# A minibinder for a gastropod centrin-2-like protein

The target is centrin-2-like isoform X1 from Gastropoda.

Target sequence: MGGKMGKKVKNKMSTAKGPTLTRQMTEEEIQEQNTKLKYLEEEFNCMDVIGDNRLNYGEFVRLMRLLRYPTGHEGAKIIWLKQLGKNERSTMTKDEYVNLMTKDTTLEKLTSVWRCVYEEFDHDHSGWASKQDVINGLENSLGIPVKGTLKEKIDAMDENGDGKIYYSNFLRMQLHLIQKQGSISHDTSAN

Starting binder: QAESPFDAIFASFAPLLEELVKMDDDDDDDDDDEEIEKRRRKYKRLKKRIARAFMKRIAKLYNQ

Here is the predicted structure of the unmutated complex.
Amino acid sequence: MGGKMGKKVKNKMSTAKGPTLTRQMTEEEIQEQNTKLKYLEEEFNCMDVIGDNRLNYGEFVRLMRLLRYPTGHEGAKIIWLKQLGKNERSTMTKDEYVNLMTKDTTLEKLTSVWRCVYEEFDHDHSGWASKQDVINGLENSLGIPVKGTLKEKIDAMDENGDGKIYYSNFLRMQLHLIQKQGSISHDTSAN
Amino acid sequence: QAESPFDAIFASFAPLLEELVKMDDDDDDDDDDEEIEKRRRKYKRLKKRIARAFMKRIAKLYNQ
């Protein structure tokens, strides 16, 4: 139980020296962290089309482009070769991806645009959103009217017909739209 | 290498994403529960700003 007695008083949880302080997370914070881990797994799953728990280098680069990592292909190459110590024949597992994104918080923040959007649909951090949640998020939170082809795209994101739109469903729709615009084929064709 | 409309929109958001990075760097081990909660709310508001600004720019592409 951290320092209740004042904003100026350090948390006195333990005998730890210096400013190392420990604060218990609330149930809401724990849920939000667990949901973020799920979103990261779903990003990996979006590119692991075969389902063998392996991304090759080209798929990792495509994922970084889908998530709009600002330094593009060159940044993804530096992560793969230098930060992770892999080569062009290496693969990445889901656990390795989640660990990368959890430990490199700068990378996680720089790739967070689609997660920021999806969180407006999944406000209770349950890991899924109904079609109505998506519509409400777009109209009420984001100010985007839902009509015409956007309505059709939302309907299509319910891929299993169970009324639930997962983050991976949302991402696959974005990947489809980006591919339709011709924006990511270069890296995938090289593989 | 043709650049898509999505690429141009995403590039314009790098400064806002860098603000998220700065908020991580502002963490202070001395913070009490109230300061942590204030930062958490500020962080969520910034994420909502990013989501709104991004979707406003990209919505036209979805309605082709």

Every structure and binding outcome described here comes from computation, not measurement.

## The second helix and its neighbors

The first mutant changes the binder's isoleucine 50 to tryptophan and is predicted to bind worse than the starting design, which serves as the reference. Ile50 rests on target Cys116, while the larger indole also reaches Val113. The pose shifts, and binder Leu17 and Met55 lose contact with target Val113 and Ile144, respectively. The ring may be too bulky to fit without disturbing its neighbors.

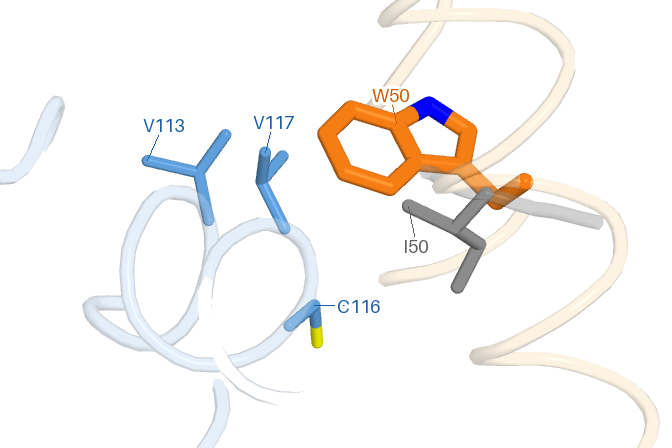
Isoleucine 50 to tryptophan near target Val113, Cys116 and Val117, with the old side chain gray, the new one orange and target residues blue. These views use one predicted model apiece and draw its polar contacts as dashes; the text goes by what most predictions agree on, which may be fewer bonds.

Changing arginine 40 to leucine appears to have no real effect on predicted binding. Arg40, on the second helix, forms salt bridges with target Glu29 and Glu32. Leucine cannot pair with these charges and only grazes the target as the pose shifts. The bridges seem dispensable, perhaps because water competes well for such charged groups. The reference is unchanged.

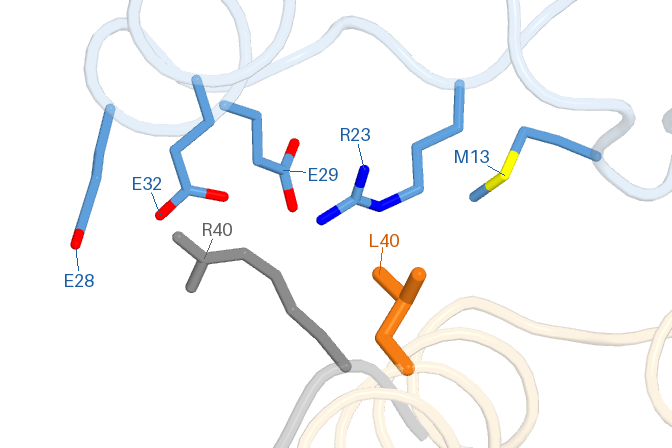
Arginine 40 to leucine, with target Arg23, Glu28, Glu29 and Glu32.

Predicted binding after phenylalanine 6 to methionine, aspartate 32 to serine and arginine 52 to lysine is about the same, and the mutant is not kept. On the first helix, Met6 retains target Ile178 but trades Leu177 for Arg68. Binder position 32, in a loop, makes no lasting contact either way. Lys52 still lies against target Leu142 but lacks arginine's hydrogen bond to the Ser141 backbone. Conserving greasy character at 6 and charge at 52 may be enough to break even.

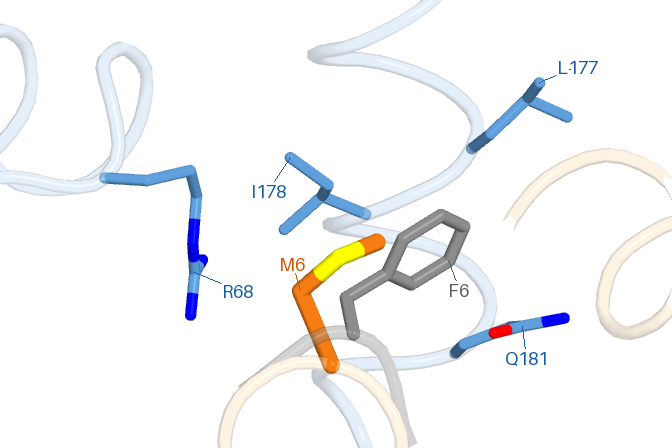
Phenylalanine 6 to methionine, with target Arg68, Leu177, Ile178 and Gln181.

Under aspartate 31 to histidine, arginine 52 to glutamine and methionine 55 to lysine, the computed affinity falls. Loop position 31 stays clear of the target. Gln52 hydrogen-bonds to target Glu120 and Ser141 but leaves Leu142. Met55 sits among target Val117, Leu142 and Ile144, whereas Lys55 turns toward Phe121 and Leu138 and pairs with Glu120. New polar bonds may repay lost hydrophobic packing poorly, though no single substitution can be blamed.

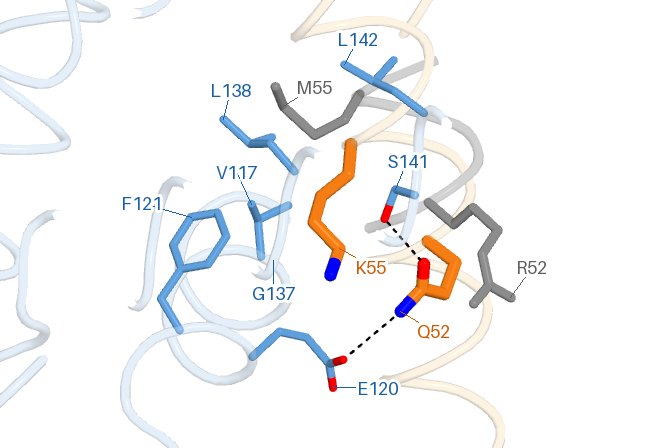
Methionine 55 to lysine and arginine 52 to glutamine, with target Val117, Glu120, Phe121, Leu138, Ser141 and Leu142.

## Around target Lys109 and the adjoining helical face

Serine 4 to leucine, leucine 20 to glutamine and aspartate 24 to glutamine together have an unfavorable predicted effect. Leu4, near the binder's amino terminus, merely brushes target Gln181. In the reference, Leu20 lies along target Lys109 while Asp24 pairs with its charge. Both glutamines still touch the lysine, and Gln20 adds a hydrogen bond to target Ser112, but the salt bridge disappears. Two neutral amides may suit lysine's greasy stem and charged tip less well.

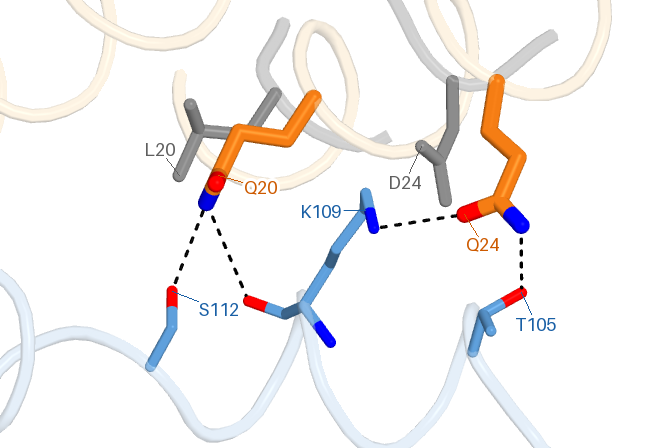
Leucine 20 and aspartate 24 to glutamine, with target Thr105, Lys109 and Ser112.

The next mutant combines arginine 40 to proline, isoleucine 50 to valine and methionine 55 to leucine, and is modelled as a looser binder than the reference. Pro40 gives up the target's glutamates, Val50 touches target Val113 instead of Cys116, and Leu55 exchanges Ile144 for Phe121 and Leu138. The pose shifts. Since leucine at 40 loses the same salt bridges harmlessly, proline's tendency to break helices or the altered hydrophobic fit is a likelier cause.

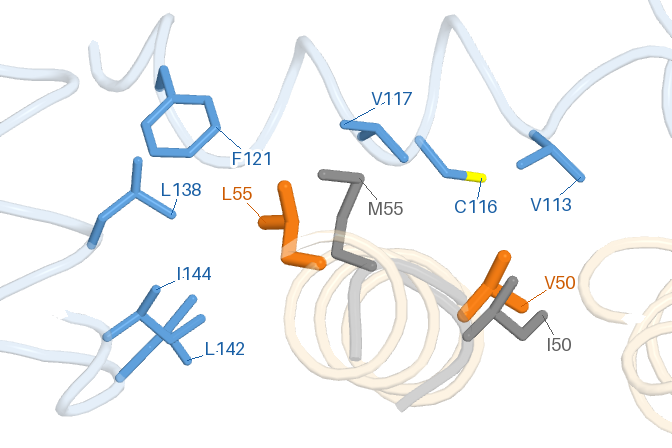
Methionine 55 to leucine and isoleucine 50 to valine, with target Val113, Cys116, Val117, Phe121, Leu138, Leu142 and Ile144.

Aspartate 31 to leucine, tyrosine 43 to aspartate and lysine 47 to isoleucine give what is probably a worse binder, according to the prediction. Position 31 again has no stable partner. Asp43 replaces an aromatic contact with target Lys109 by a salt bridge, while Ile47 keeps target Cys116, gains Lys109 and forfeits the bridge to Glu119. The pose moves and binder Leu20 comes away from Lys109. Swapping the charged and nonpolar roles of these helical positions may spoil their fit.

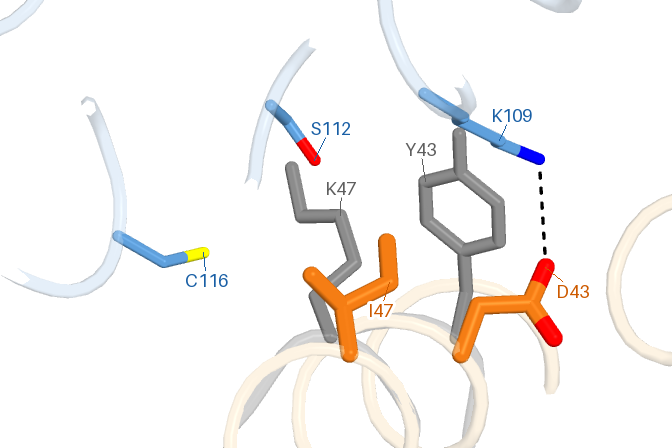
Lysine 47 to isoleucine and tyrosine 43 to aspartate, with the old binder overlaid on the new pose beside target Lys109, Ser112 and Cys116.

## The acidic loop and the second helix

Changing isoleucine 36 to arginine appears to improve predicted binding, and this mutant becomes the reference. Ile36, early in the second helix, leans on target Arg23, whereas Arg36 has no steady partner. Elsewhere, the bridge from binder Asp24 to target Lys109 lapses. The contacts do not explain the gain. Arginine might stabilize the helix beside the binder's acidic loop, but that is conjecture.

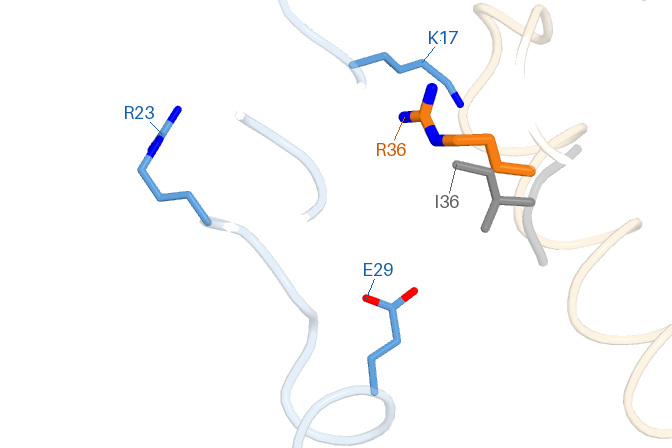
Isoleucine 36 to arginine, with target Lys17, Arg23 and Glu29.

Predicted binding after aspartate 31 to serine, glutamate 34 to alanine and isoleucine 50 to threonine is greatly reduced. Binder positions 31 and 34 have no regular contact before or after. Ile50, which meets target Val113 in the current reference, becomes a smaller, polar residue with no steady contact, and binder Leu20 loses target Lys109. A gap in the hydrophobic face is a plausible cause, although the other substitutions could act indirectly.

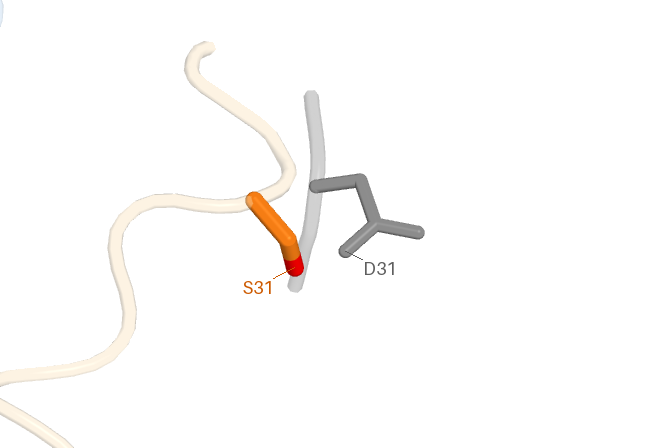
Aspartate 31 to serine, with the old binder overlaid on the new pose and no target residue near enough to draw.

Under phenylalanine 54 to leucine, the computed affinity hardly moves, and the reference stands. Phe54 covers target Val113, Trp114 and Val117. Leucine keeps the first two, and binder Ile50 picks up target Cys116. This central position evidently accepts an aliphatic side chain in place of a ring.

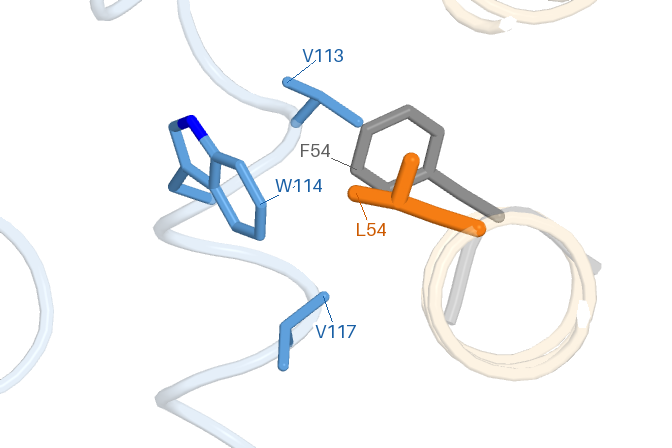
Phenylalanine 54 to leucine, with target Val113, Trp114 and Val117.

## Charged positions along the binder

The predicted effect of aspartate 7 to glutamine is neutral, and it is not carried forward. Asp7, on the first helix, forms a salt bridge with target Arg68, which the uncharged glutamine scarcely reaches. As at binder position 40, an ion pair seems to contribute little on its own.

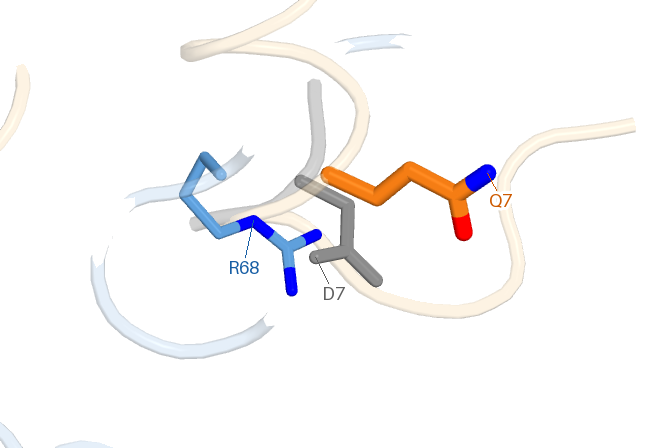
Aspartate 7 to glutamine, with target Arg68.

Tested alone, aspartate 31 to serine is expected to bind about as tightly as the reference, which stays in place. Neither side chain engages the target from this loop. The large loss in the earlier triple mutant therefore points toward binder Thr50, Ala34 or their combination.

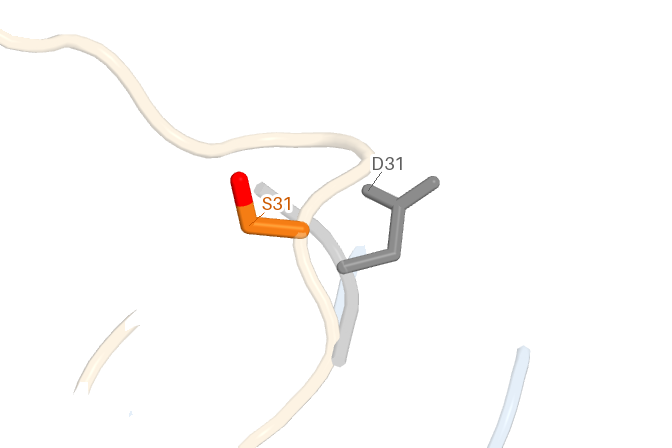
Aspartate 31 to serine, with the old binder overlaid on the new pose and no target residue within drawing range.

Lysine 48 to tyrosine is probably a neutral change in predicted binding and is not adopted. Lys48, on the second helix, rests against target Glu120. Tyrosine retains that contact, extends over Ser141 and Leu142, and hydrogen-bonds to the Ser141 backbone. The broader footprint brings no clear benefit, possibly because it replaces a positive charge near the glutamate.

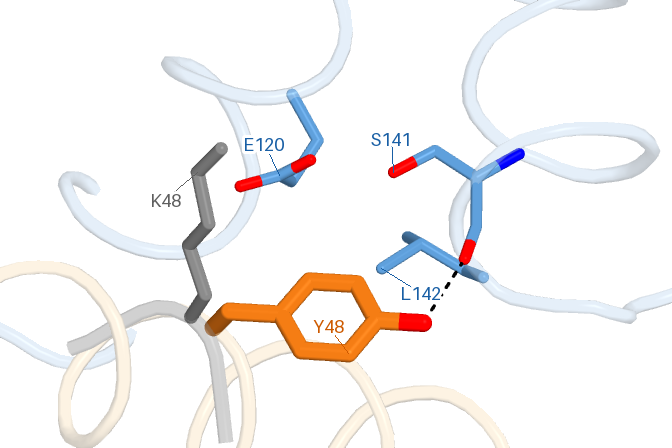
Lysine 48 to tyrosine, with target Glu120, Ser141 and Leu142.

## Around target Trp114 and the carboxy-terminal helix

Serine 4 to threonine, phenylalanine 6 to tyrosine and valine 21 to lysine together appear to improve predicted binding, making this mutant the reference. Thr4 touches target Ser183, where serine had no stable contact. Phe6 lies against target Ile178 and Gln181. Tyr6 keeps Ile178, reaches Ser183 and adds hydrogen bonds to Trp114 and the Leu66 backbone. Lys21 holds target Thr106 and Lys109 but releases Leu110, and binder Asp24 regains its salt bridge. Anchoring the ring through a hydroxyl is an attractive explanation, but the three substitutions share the credit.

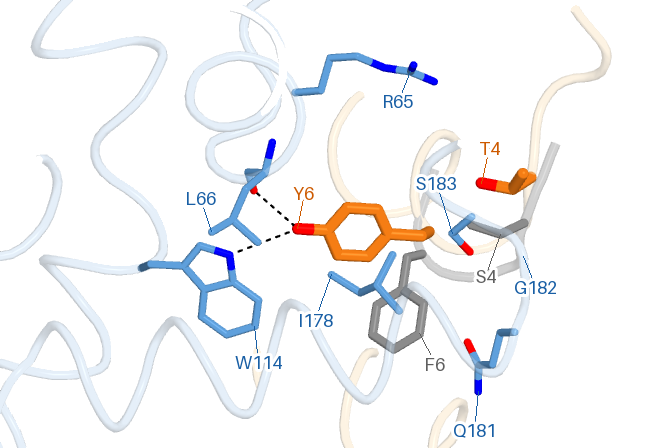
Phenylalanine 6 to tyrosine and serine 4 to threonine, with target Leu66, Trp114, Ile178, Gln181 and Ser183.

Predicted binding after leucine 20 to tyrosine, lysine 56 to valine and tyrosine 62 to leucine is sharply reduced. Tyr20 still meets target Lys109, and Val56 settles on target Leu142, which lysine only skims. Tyr62, at the end of the second helix, hydrogen-bonds to target Gln174 and lies on Leu177. Leu62 loses that bond and contacts Leu150, Lys153, Met157 and Met173 as well as Leu177, while the pose shifts. Losing a directional anchor may outweigh the extra packing, although the substitutions are not separated.

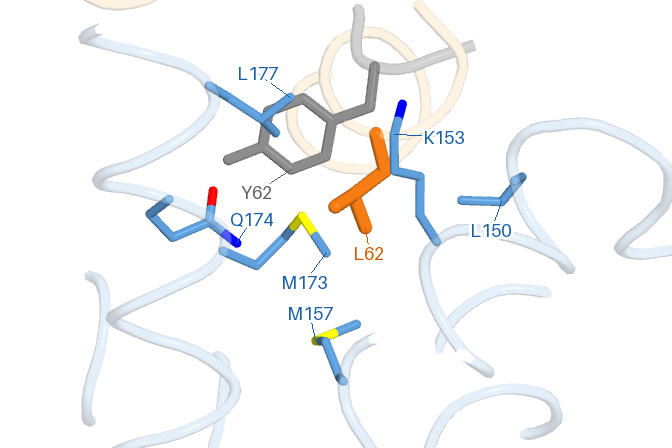
Tyrosine 62 to leucine, with the old binder overlaid on the new pose beside target Leu150, Lys153, Met157, Met173, Gln174 and Leu177.

Under phenylalanine 10 to methionine, lysine 47 to arginine and isoleucine 58 to valine, the computed affinity declines. Met10 keeps target Arg68 and Val113 but loses Trp114, which the shorter Val58 still touches. Arg47 preserves the contacts with target Cys116 and Glu119 but brings its charge near Arg115. The pose shifts, and thinner packing around the tryptophan, charge repulsion or both could be responsible.

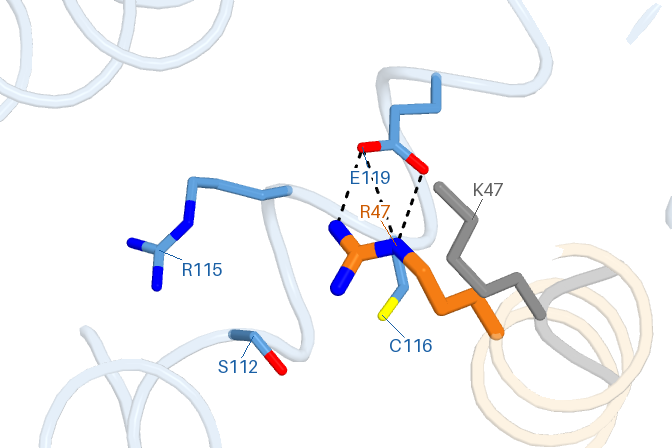
Lysine 47 to arginine, with target Ser112, Arg115, Cys116 and Glu119.

## What the target asks of a binder

The best design carries serine 4 to threonine, phenylalanine 6 to tyrosine, valine 21 to lysine and isoleucine 36 to arginine. It is predicted to bind better than the start, with a confidently modelled interface.

Final binder: QAETPYDAIFASFAPLLEELKKMDDDDDDDDDDEEREKRRRKYKRLKKRIARAFMKRIAKLYNQ

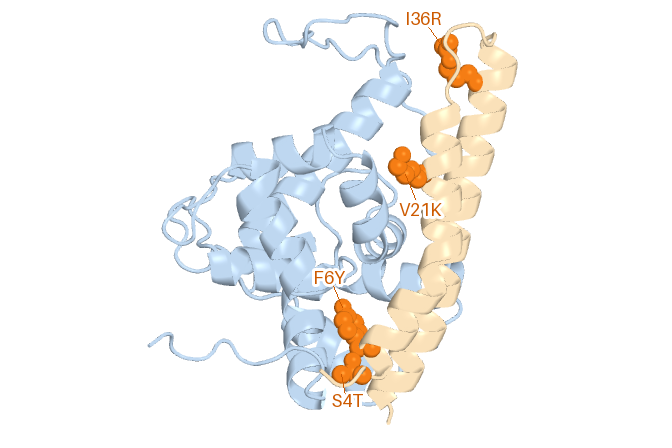
The final complex, with the target pale blue, the binder pale orange and side chains that differ from the start shown as orange spheres.

The predictions favor a hydrophobic face built from binder Phe10, Leu17, Ile50, Ala51, Phe54, Met55 and Ile58. It covers target Leu110, Val113, Trp114, Cys116 and Val117 and extends to Leu142 and Ile144. Isoleucine is the best of the residues tried at 50, while 54 accepts either phenylalanine or leucine. Tyrosines at binder positions 6 and 62 flank this face, each combining packing with hydrogen bonding.

Around target Lys109, the favored design keeps nonpolar Leu20, acidic Asp24 and aromatic Tyr43, with Lys47 pairing with target Glu119. Arginine is preferred to isoleucine at binder position 36, for unclear reasons. Positions 7, 31, 40 and 48 each tolerate losing their charge.

The predictions argue against tryptophan at 50 and, less firmly because they occur only in combinations, against threonine or valine at 50, lysine at 55, proline at 40 and removal of the rings at 10, 43 or 62. Additional contacts alone do not raise predicted affinity, and they often accompany a loss when the pose has to shift.